The surface covered by this nanobody was a patch of strands and loops on a GFA family protein from an unclassified Hyphomicrobium, where aromatic, aliphatic and proline side chains lay alongside several charged ones. Every structure here was predicted, and every binding outcome was computed from those models rather than measured.

Target: MADAFASGGCLCGEVTFTAAAPPIVMSQCHCTDCQRVSGGGHLSVARFKRDDIAIKGQPKTHAIRADSGNVITRHFCPTCGSRLFSETTGRPGIIGVMAGAFDDNSWFQPEMIIFKRSQPLWDITTCDVPGYQTLPPPI

Starting nanobody: QVQLQESGGGLVQPGGSLRLSCAASGSISRLNMMGWYRQPPGKQREWVATITRSGRLIYADSVKGRFAISRDNAKNTVYLQMNDLKPEDTAVYYCNALHLGISSWGQGTQVTVSS

Predicted structure:
């Protein structure tokens, strides 16, 4: 039987997923696209190796070209609208999973907060992790 | 990047116990996650257990109740206590540390469970 680090799905249950291993990175992003996508002041994302995420059901996608030239594909439940996954051509083989989509997300601890220059004043975050005005330096 | 070195592997009979250690070259108290993976013969590496920065412990279903992960920040060491070992636990066990999107791995230690 396959072991799972975590599981989750959309609000209505039609799209579900499991993660076979822990995330590679966990972050919060305040860029204006992330604000629009989340409906709040930031997006909280755990990123995994794509091969560690097994999806059941048929999420719908929407792709957009970012200013970097990369294509960002966002996945959501077509029935209930829940935002679930994101992928970018800039990080091949990596899938982002919305922290709120997990059945138990108590393990989620952002390692960094990015695009703080766009953080709304009403969206107060308190963490003792690195914060960046835009992106962290390349690794 | 932290350097990791596993130790404590060996040959053990079914039902036996082993304790693995993972010594880190630097402070582990600020690392986001540390944990153990294993690679059984002829199979891909699979996740076993995780300890988060805050001390939350998370286990794969196949080892829950038999394995216990712990850490000693003063010694910069993470442990995996493995009890009630079964032949299917045979694998090379790897220590892993994740911090700021960087994943560090040890060289592995062999655990063999056979009668």
């Amino acid at each position: 039987m396959a072991d799972a680090f975590a599981s989750g799905g959309c609000l209505c249950g039609e799209v579900t997923f499991t993660a076979a291993a822990p995330p590679i990175v966990m972050s919060q992003c305040h860029c204006t696209d992330c604000q629009r996508v989340s409906g709040g002041g930031h997006l909280s994302v755990a990123r995994f190796k794509r091969d560690d995420i097994a999806i059941k059901g048929q999420p719908k996608t929407h792709a957009i070209r970012a200013d970097s030239g990369n294509v960002i594909t966002r996945h959501f439940c077509p029935t209930c609208g829940s935002r679930l996954f994101s992928e970018t051509t800039g990080r091949p083989g990596i899938i982002g999973v919305m922290a709120g989509a997990f059945d138990d997300n108590s393990w989620f601890q952002p390692e960094m907060i990015i695009f703080k220059r766009s953080q709304p004043l009403w969206d107060i975050t308190t963490c003792d992790v690195p914060g960046y005005q835009t992106l962290p330096p390349p690794i | 990047q932290v350097q990791l070195q596993e130790s404590g592997g060996g040959l053990v009979q079914p039902g036996g116990s082993l304790r693995l250690s993972c010594a880190a070259s630097g402070s582990i108290s600020r690392l986001n996650m540390m944990g153990w993976y294993r690679q059984p013969p002829g199979k891909q590496r699979e996740w076993v257990a995780t300890i988060t920065r805050s001390g939350r412990l998370i286990y794969a279903d196949s080892v829950k109740g038999r394995f216990a992960i712990s850490r000693d920040n003063a010694k910069n060491t993470v442990y995996l206590q493995m009890n009630d070992l079964k032949p299917e636990d045979t694998a090379v066990y790897y220590c892993n540390a994740l911090h700021l999107g960087i994943s560090s791995w040890g060289q592995g230690t062999q655990v063999t469970v056979s009668s």

Numbering runs sequentially along each chain, with no antibody scheme. Initially, the binder's framework Trp47 lay against target Ala4, Phe5, Ala21 and Pro22, while Met33 in CDR1 met target Pro23 and Met26. CDR2 reached the target loop around Trp107, and CDR3 touched target residues including Ile24 and Glu111.

The first candidate, N32R+T52Y, came out far behind the starting design in the prediction. Asn32 in CDR1 had rested against target Glu111, while Thr52 in CDR2 had no consistent partner. An arginine near a glutamate looks attractive, but this variant could not be placed reliably on the target. Two larger side chains may have crowded the interface.

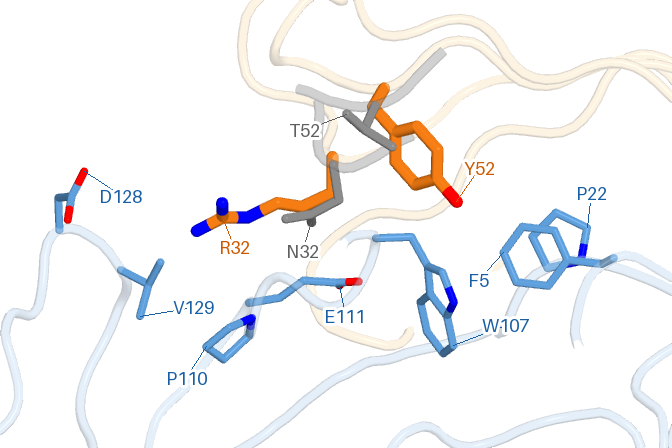
N32R+T52Y near target Phe5, Trp107 and Glu111, with old side chains in gray, new ones in orange and target residues in blue. Only one of the repeated predictions is pictured each time, with dashes for its possible hydrogen bonds; the text follows the consensus of the predictions, so the two can differ.

With S54M+I58R, both in CDR2, computed binding went down. Ser54 had only grazed target Gln109, but Ile58 had sat against target Phe5 and Trp107. No dependable binding mode emerged. Putting a charge against those aromatic rings was the likelier problem, although the mutations were not separated.

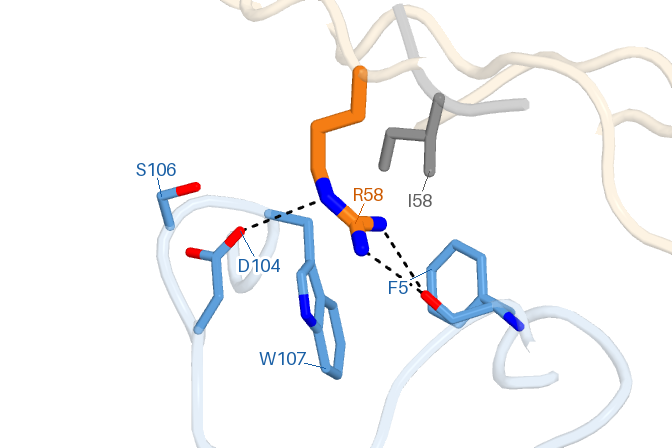
I58R with target Phe5, Asp104, Ser106 and Trp107.

G101S+I102L in CDR3 was expected to be a weaker binder than the start. The backbone of Gly101 had hydrogen-bonded to target Glu111, and Ile102 had touched target Ile139. The new complex was too uncertain to read, but glycine permits backbone shapes that other residues resist, and the loop may have needed that freedom.

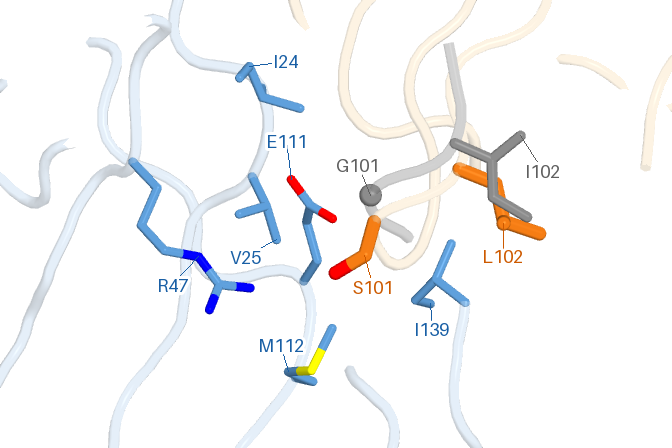
G101S+I102L with target Ile24, Glu111 and Ile139.

T50R+G101H gave a large predicted loss against the starting design. Thr50 in CDR2 had lightly brushed target Phe5 and Pro22, a nonpolar spot that probably suited a long, charged arginine poorly. Histidine meanwhile replaced the CDR3 glycine with a bulky ring. Without a trustworthy model of the complex, either remained a suspect.

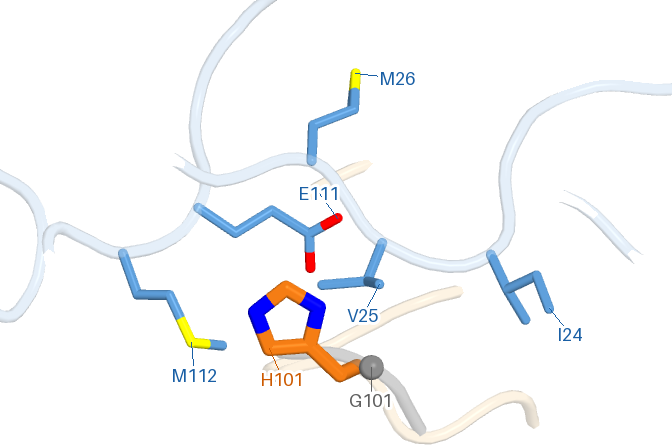
G101H laid onto the earlier design's pose, near target Ile24, Val25 and Glu111.

L98I made the modelled interaction stronger and became the current lead. This CDR3 position touched target Ile24 both before and after. Elsewhere, binder Met33 picked up target Pro22, while binder Leu100 lost target Pro130 and binder Gly101 lost its hydrogen bond to target Glu111. Framework Asp61 also came close to the like-charged target Asp3. Isoleucine branches nearer the backbone than leucine and may have seated the loop better, but these mixed changes offered no clear explanation.

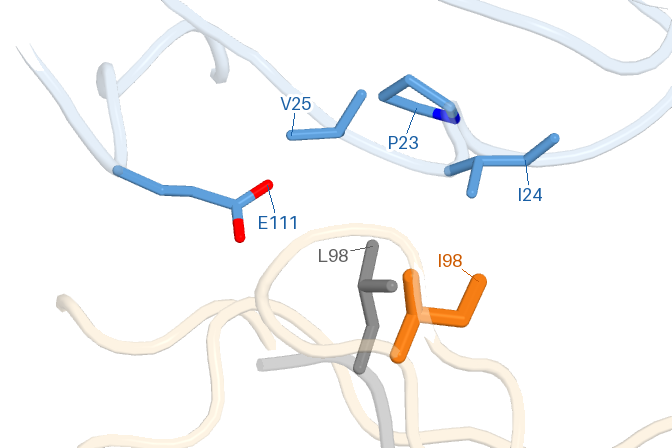
L98I beside target Pro23, Ile24 and Val25.

Adding N32V to that lead sent computed binding down. In the lead, binder Asn32 had hydrogen-bonded to target Glu111; valine touched target Met26, Gln109 and Glu111 but could not supply that bond. Binder Met33 also traded target Pro22 for Phe5 and Trp107, while binder Arg56 and Ile58 both lost that tryptophan. The missing bond or the rearranged packing could have outweighed the new contacts.

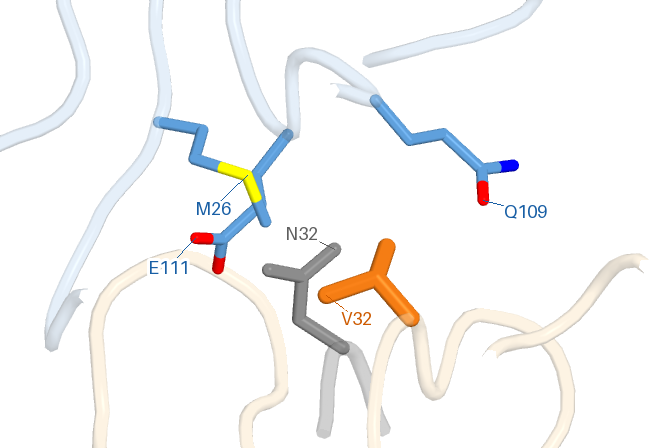
N32V with target Met26, Gln109 and Glu111.

The CDR2 pair R53E+S54D fell far behind the current lead in the prediction. Both original residues had skimmed target Gln109, with Arg53 also near target Pro110 and Val129, and the variant found no convincing placement. Such light contacts explained little. Possibly the swing toward negative charge was unwelcome on a surface already carrying several acidic residues.

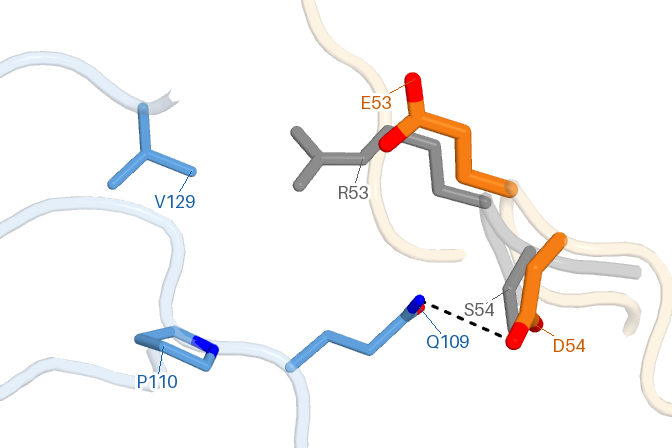
R53E+S54D near target Gln109, Pro110 and Val129.

R56L+S103E produced a predicted gain and joined L98I in the current lead. In CDR2, Arg56 had formed a salt bridge with target Asp104 and a hydrogen bond with target Ser106. Leucine gave up both but kept a nonpolar contact with target Trp107. In CDR3, the previously unengaged position 103 gained a salt bridge to target Lys49, while binder Ile102 lost target Ile139. The new charge pair was a plausible contributor, though this candidate could not divide the credit.

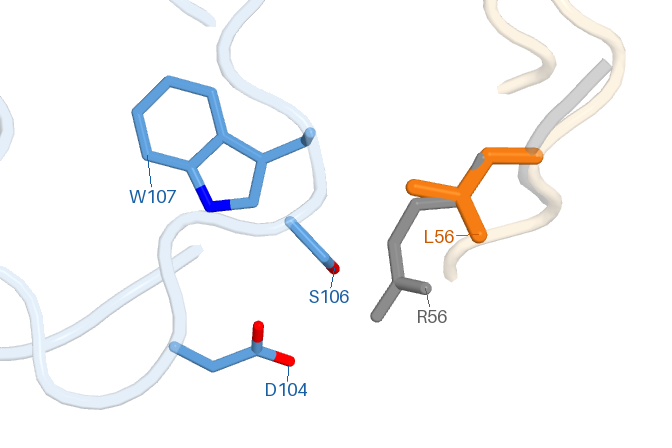
R56L with target Asp104, Ser106 and Trp107.

M33F+S54P left computed binding about the same and was not kept. Phenylalanine in CDR1 met the same target residues as methionine, namely Pro22, Pro23 and Met26. Proline in CDR2 made fuller contact with target Gln109 than serine had, without a net benefit.

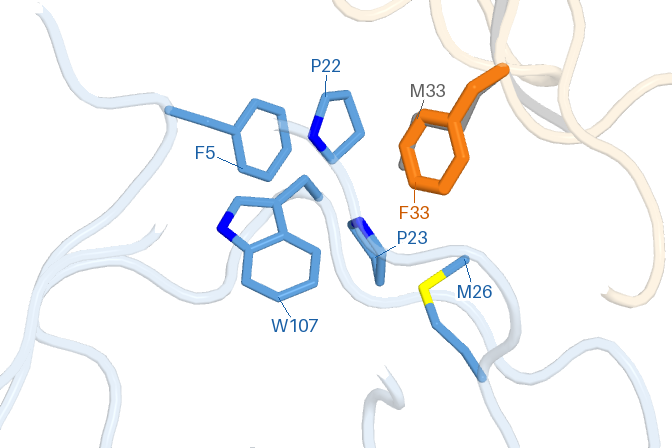
M33F among target Pro22, Pro23 and Met26.

M33F alone came out level with the current lead in the prediction, so methionine stayed. The target partners were again unchanged, suggesting that this nonpolar patch accepted either a flexible chain or an aromatic ring. It also implied that S54P had made little difference.

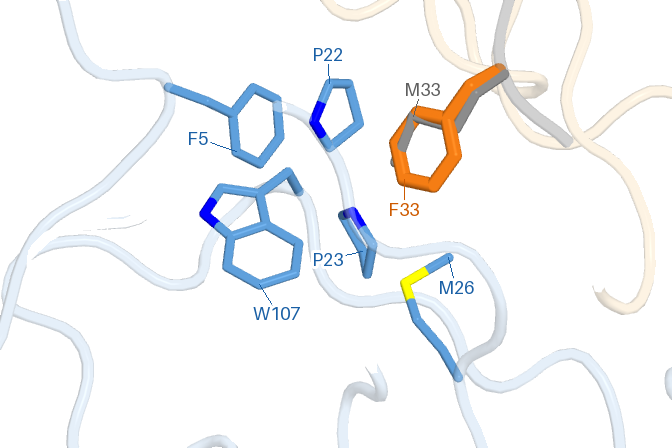
M33F with target Phe5, Pro22, Pro23, Met26 and Trp107.

For L56F+H99L, the modelled interaction got weaker. Phenylalanine in CDR2 touched target Ser106 as well as Trp107, while position 99 in CDR3 stayed at the fringe of target Glu111. The contacts did not account for the loss.

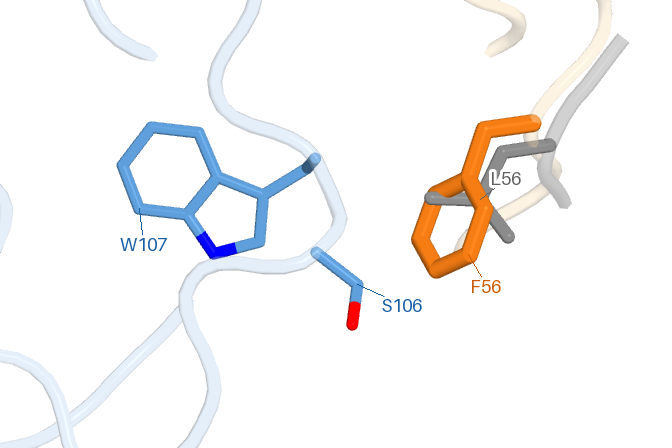
L56F beside target Ser106 and Trp107.

L56E+L100S was expected to be a much weaker binder than the current lead. Glutamate at binder position 56 lost target Trp107 and scarcely reached Ser106. Serine in CDR3 preserved the backbone hydrogen bond to target Glu111 but lost leucine's packing against it, and binder Trp47 slipped off target Ala21. Stripping nonpolar surface from two loops probably did the damage, which the surviving bond could not offset.

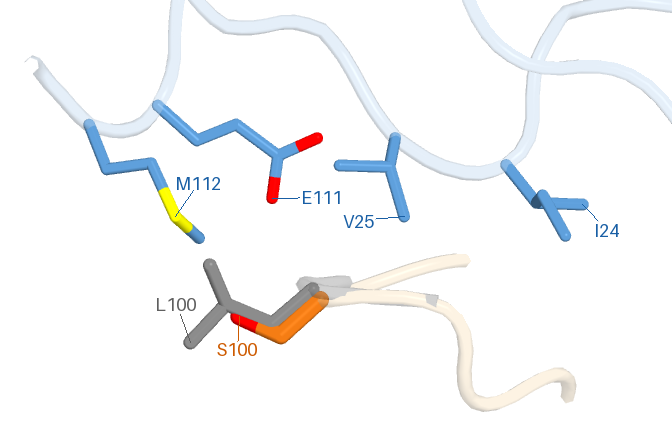
L100S near target Ile24, Glu111 and Met112.

With I98Y+G101S, computed binding dropped sharply. Tyrosine still touched target Ile24, but the backbone-to-backbone hydrogen bond that binder Gly101 made with that residue in the lead disappeared. Serine only brushed target Ile24, Val25 and Glu111. The larger ring, the loss of glycine or both may have pushed CDR3 off the target strand.

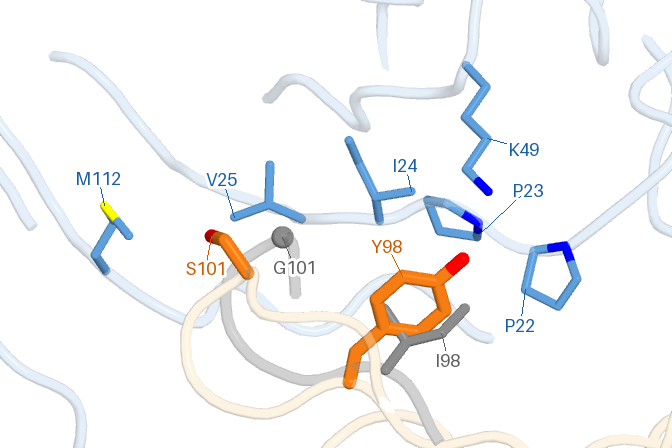
I98Y+G101S with target Pro23, Ile24 and Val25.

T50D+I98A brought a large predicted loss. In the lead, binder Thr50 had nestled against target Phe5 and Pro22, and binder Ile98 against target Ile24. The variant had no reliable docked arrangement. Aspartate would be costly to bury in such nonpolar surroundings, and alanine probably left a gap where isoleucine had been.

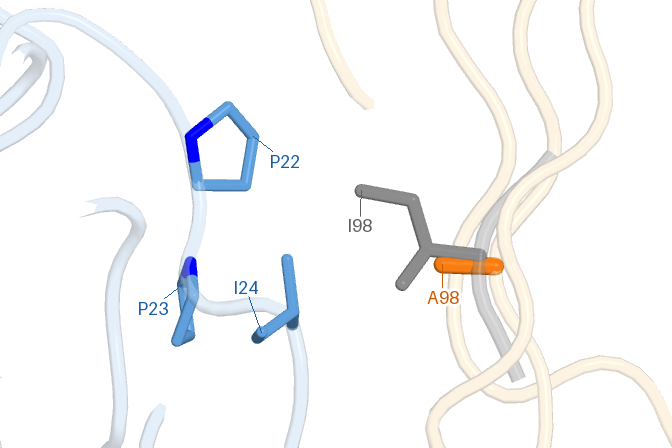
I98A laid onto the earlier design's pose, beside target Pro22, Pro23 and Ile24.

N32A+M34L, both in CDR1, came out ahead in the prediction and was carried into the current lead. Alanine touched target Glu111 as asparagine had, and neither residue at binder position 34 engaged the target consistently, so the contacts left the gain unexplained. Alanine may have fitted where branched valine had not, or leucine may have supported the loop from within.

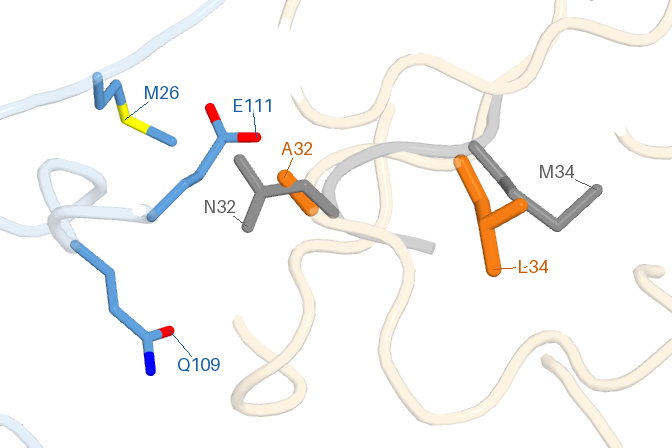
N32A+M34L near target Met26, Gln109 and Glu111.

E103P weakened the modelled interaction relative to that new lead. Proline in CDR3 lost the salt bridge to target Lys49 and found no other partner, although binder Met33 gained contact with target Trp107. This supported a role for the charge pair, with the caveat that proline also constrains the backbone.

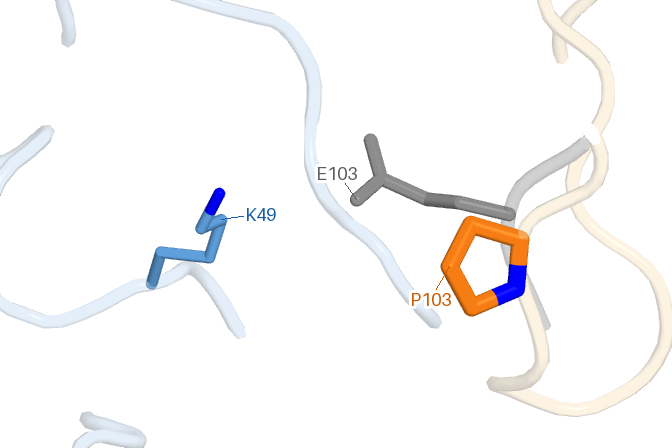
E103P with target Lys49.

The best design overall carried N32A+M34L+R56L+L98I+S103E and was expected to be a much stronger binder than the start.

Final nanobody: QVQLQESGGGLVQPGGSLRLSCAASGSISRLAMLGWYRQPPGKQREWVATITRSGLLIYADSVKGRFAISRDNAKNTVYLQMNDLKPEDTAVYYCNAIHLGIESWGQGTQVTVSS

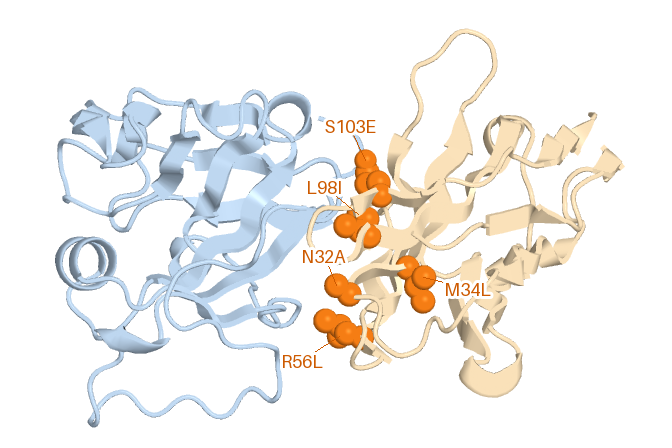
The whole final complex, with the target in pale blue, the binder in pale orange and side chains that differ from the start as orange spheres.

The predictions favored a binder that covered the target's nonpolar patch with Trp47, an uncharged Thr50 and either methionine or phenylalanine at 33, and that set Leu56 and Ile58 against target Trp107. In CDR3 they favored isoleucine at 98 and glycine at 101 beside target Ile24, leucine at 100 against target Glu111, and glutamate at 103 facing target Lys49. A small alanine at binder position 32 did well when paired with Leu34, and framework Ser62 retained its hydrogen bonding to target Asp3. The things to avoid, mostly inferred from paired mutations, were charges at binder positions 50 and 58, an acidic pair at 53 and 54, polar replacements for the leucines at 56 and 100, valine or arginine at 32, much larger or smaller residues at 98, proline at 103, and giving up the glycine at 101.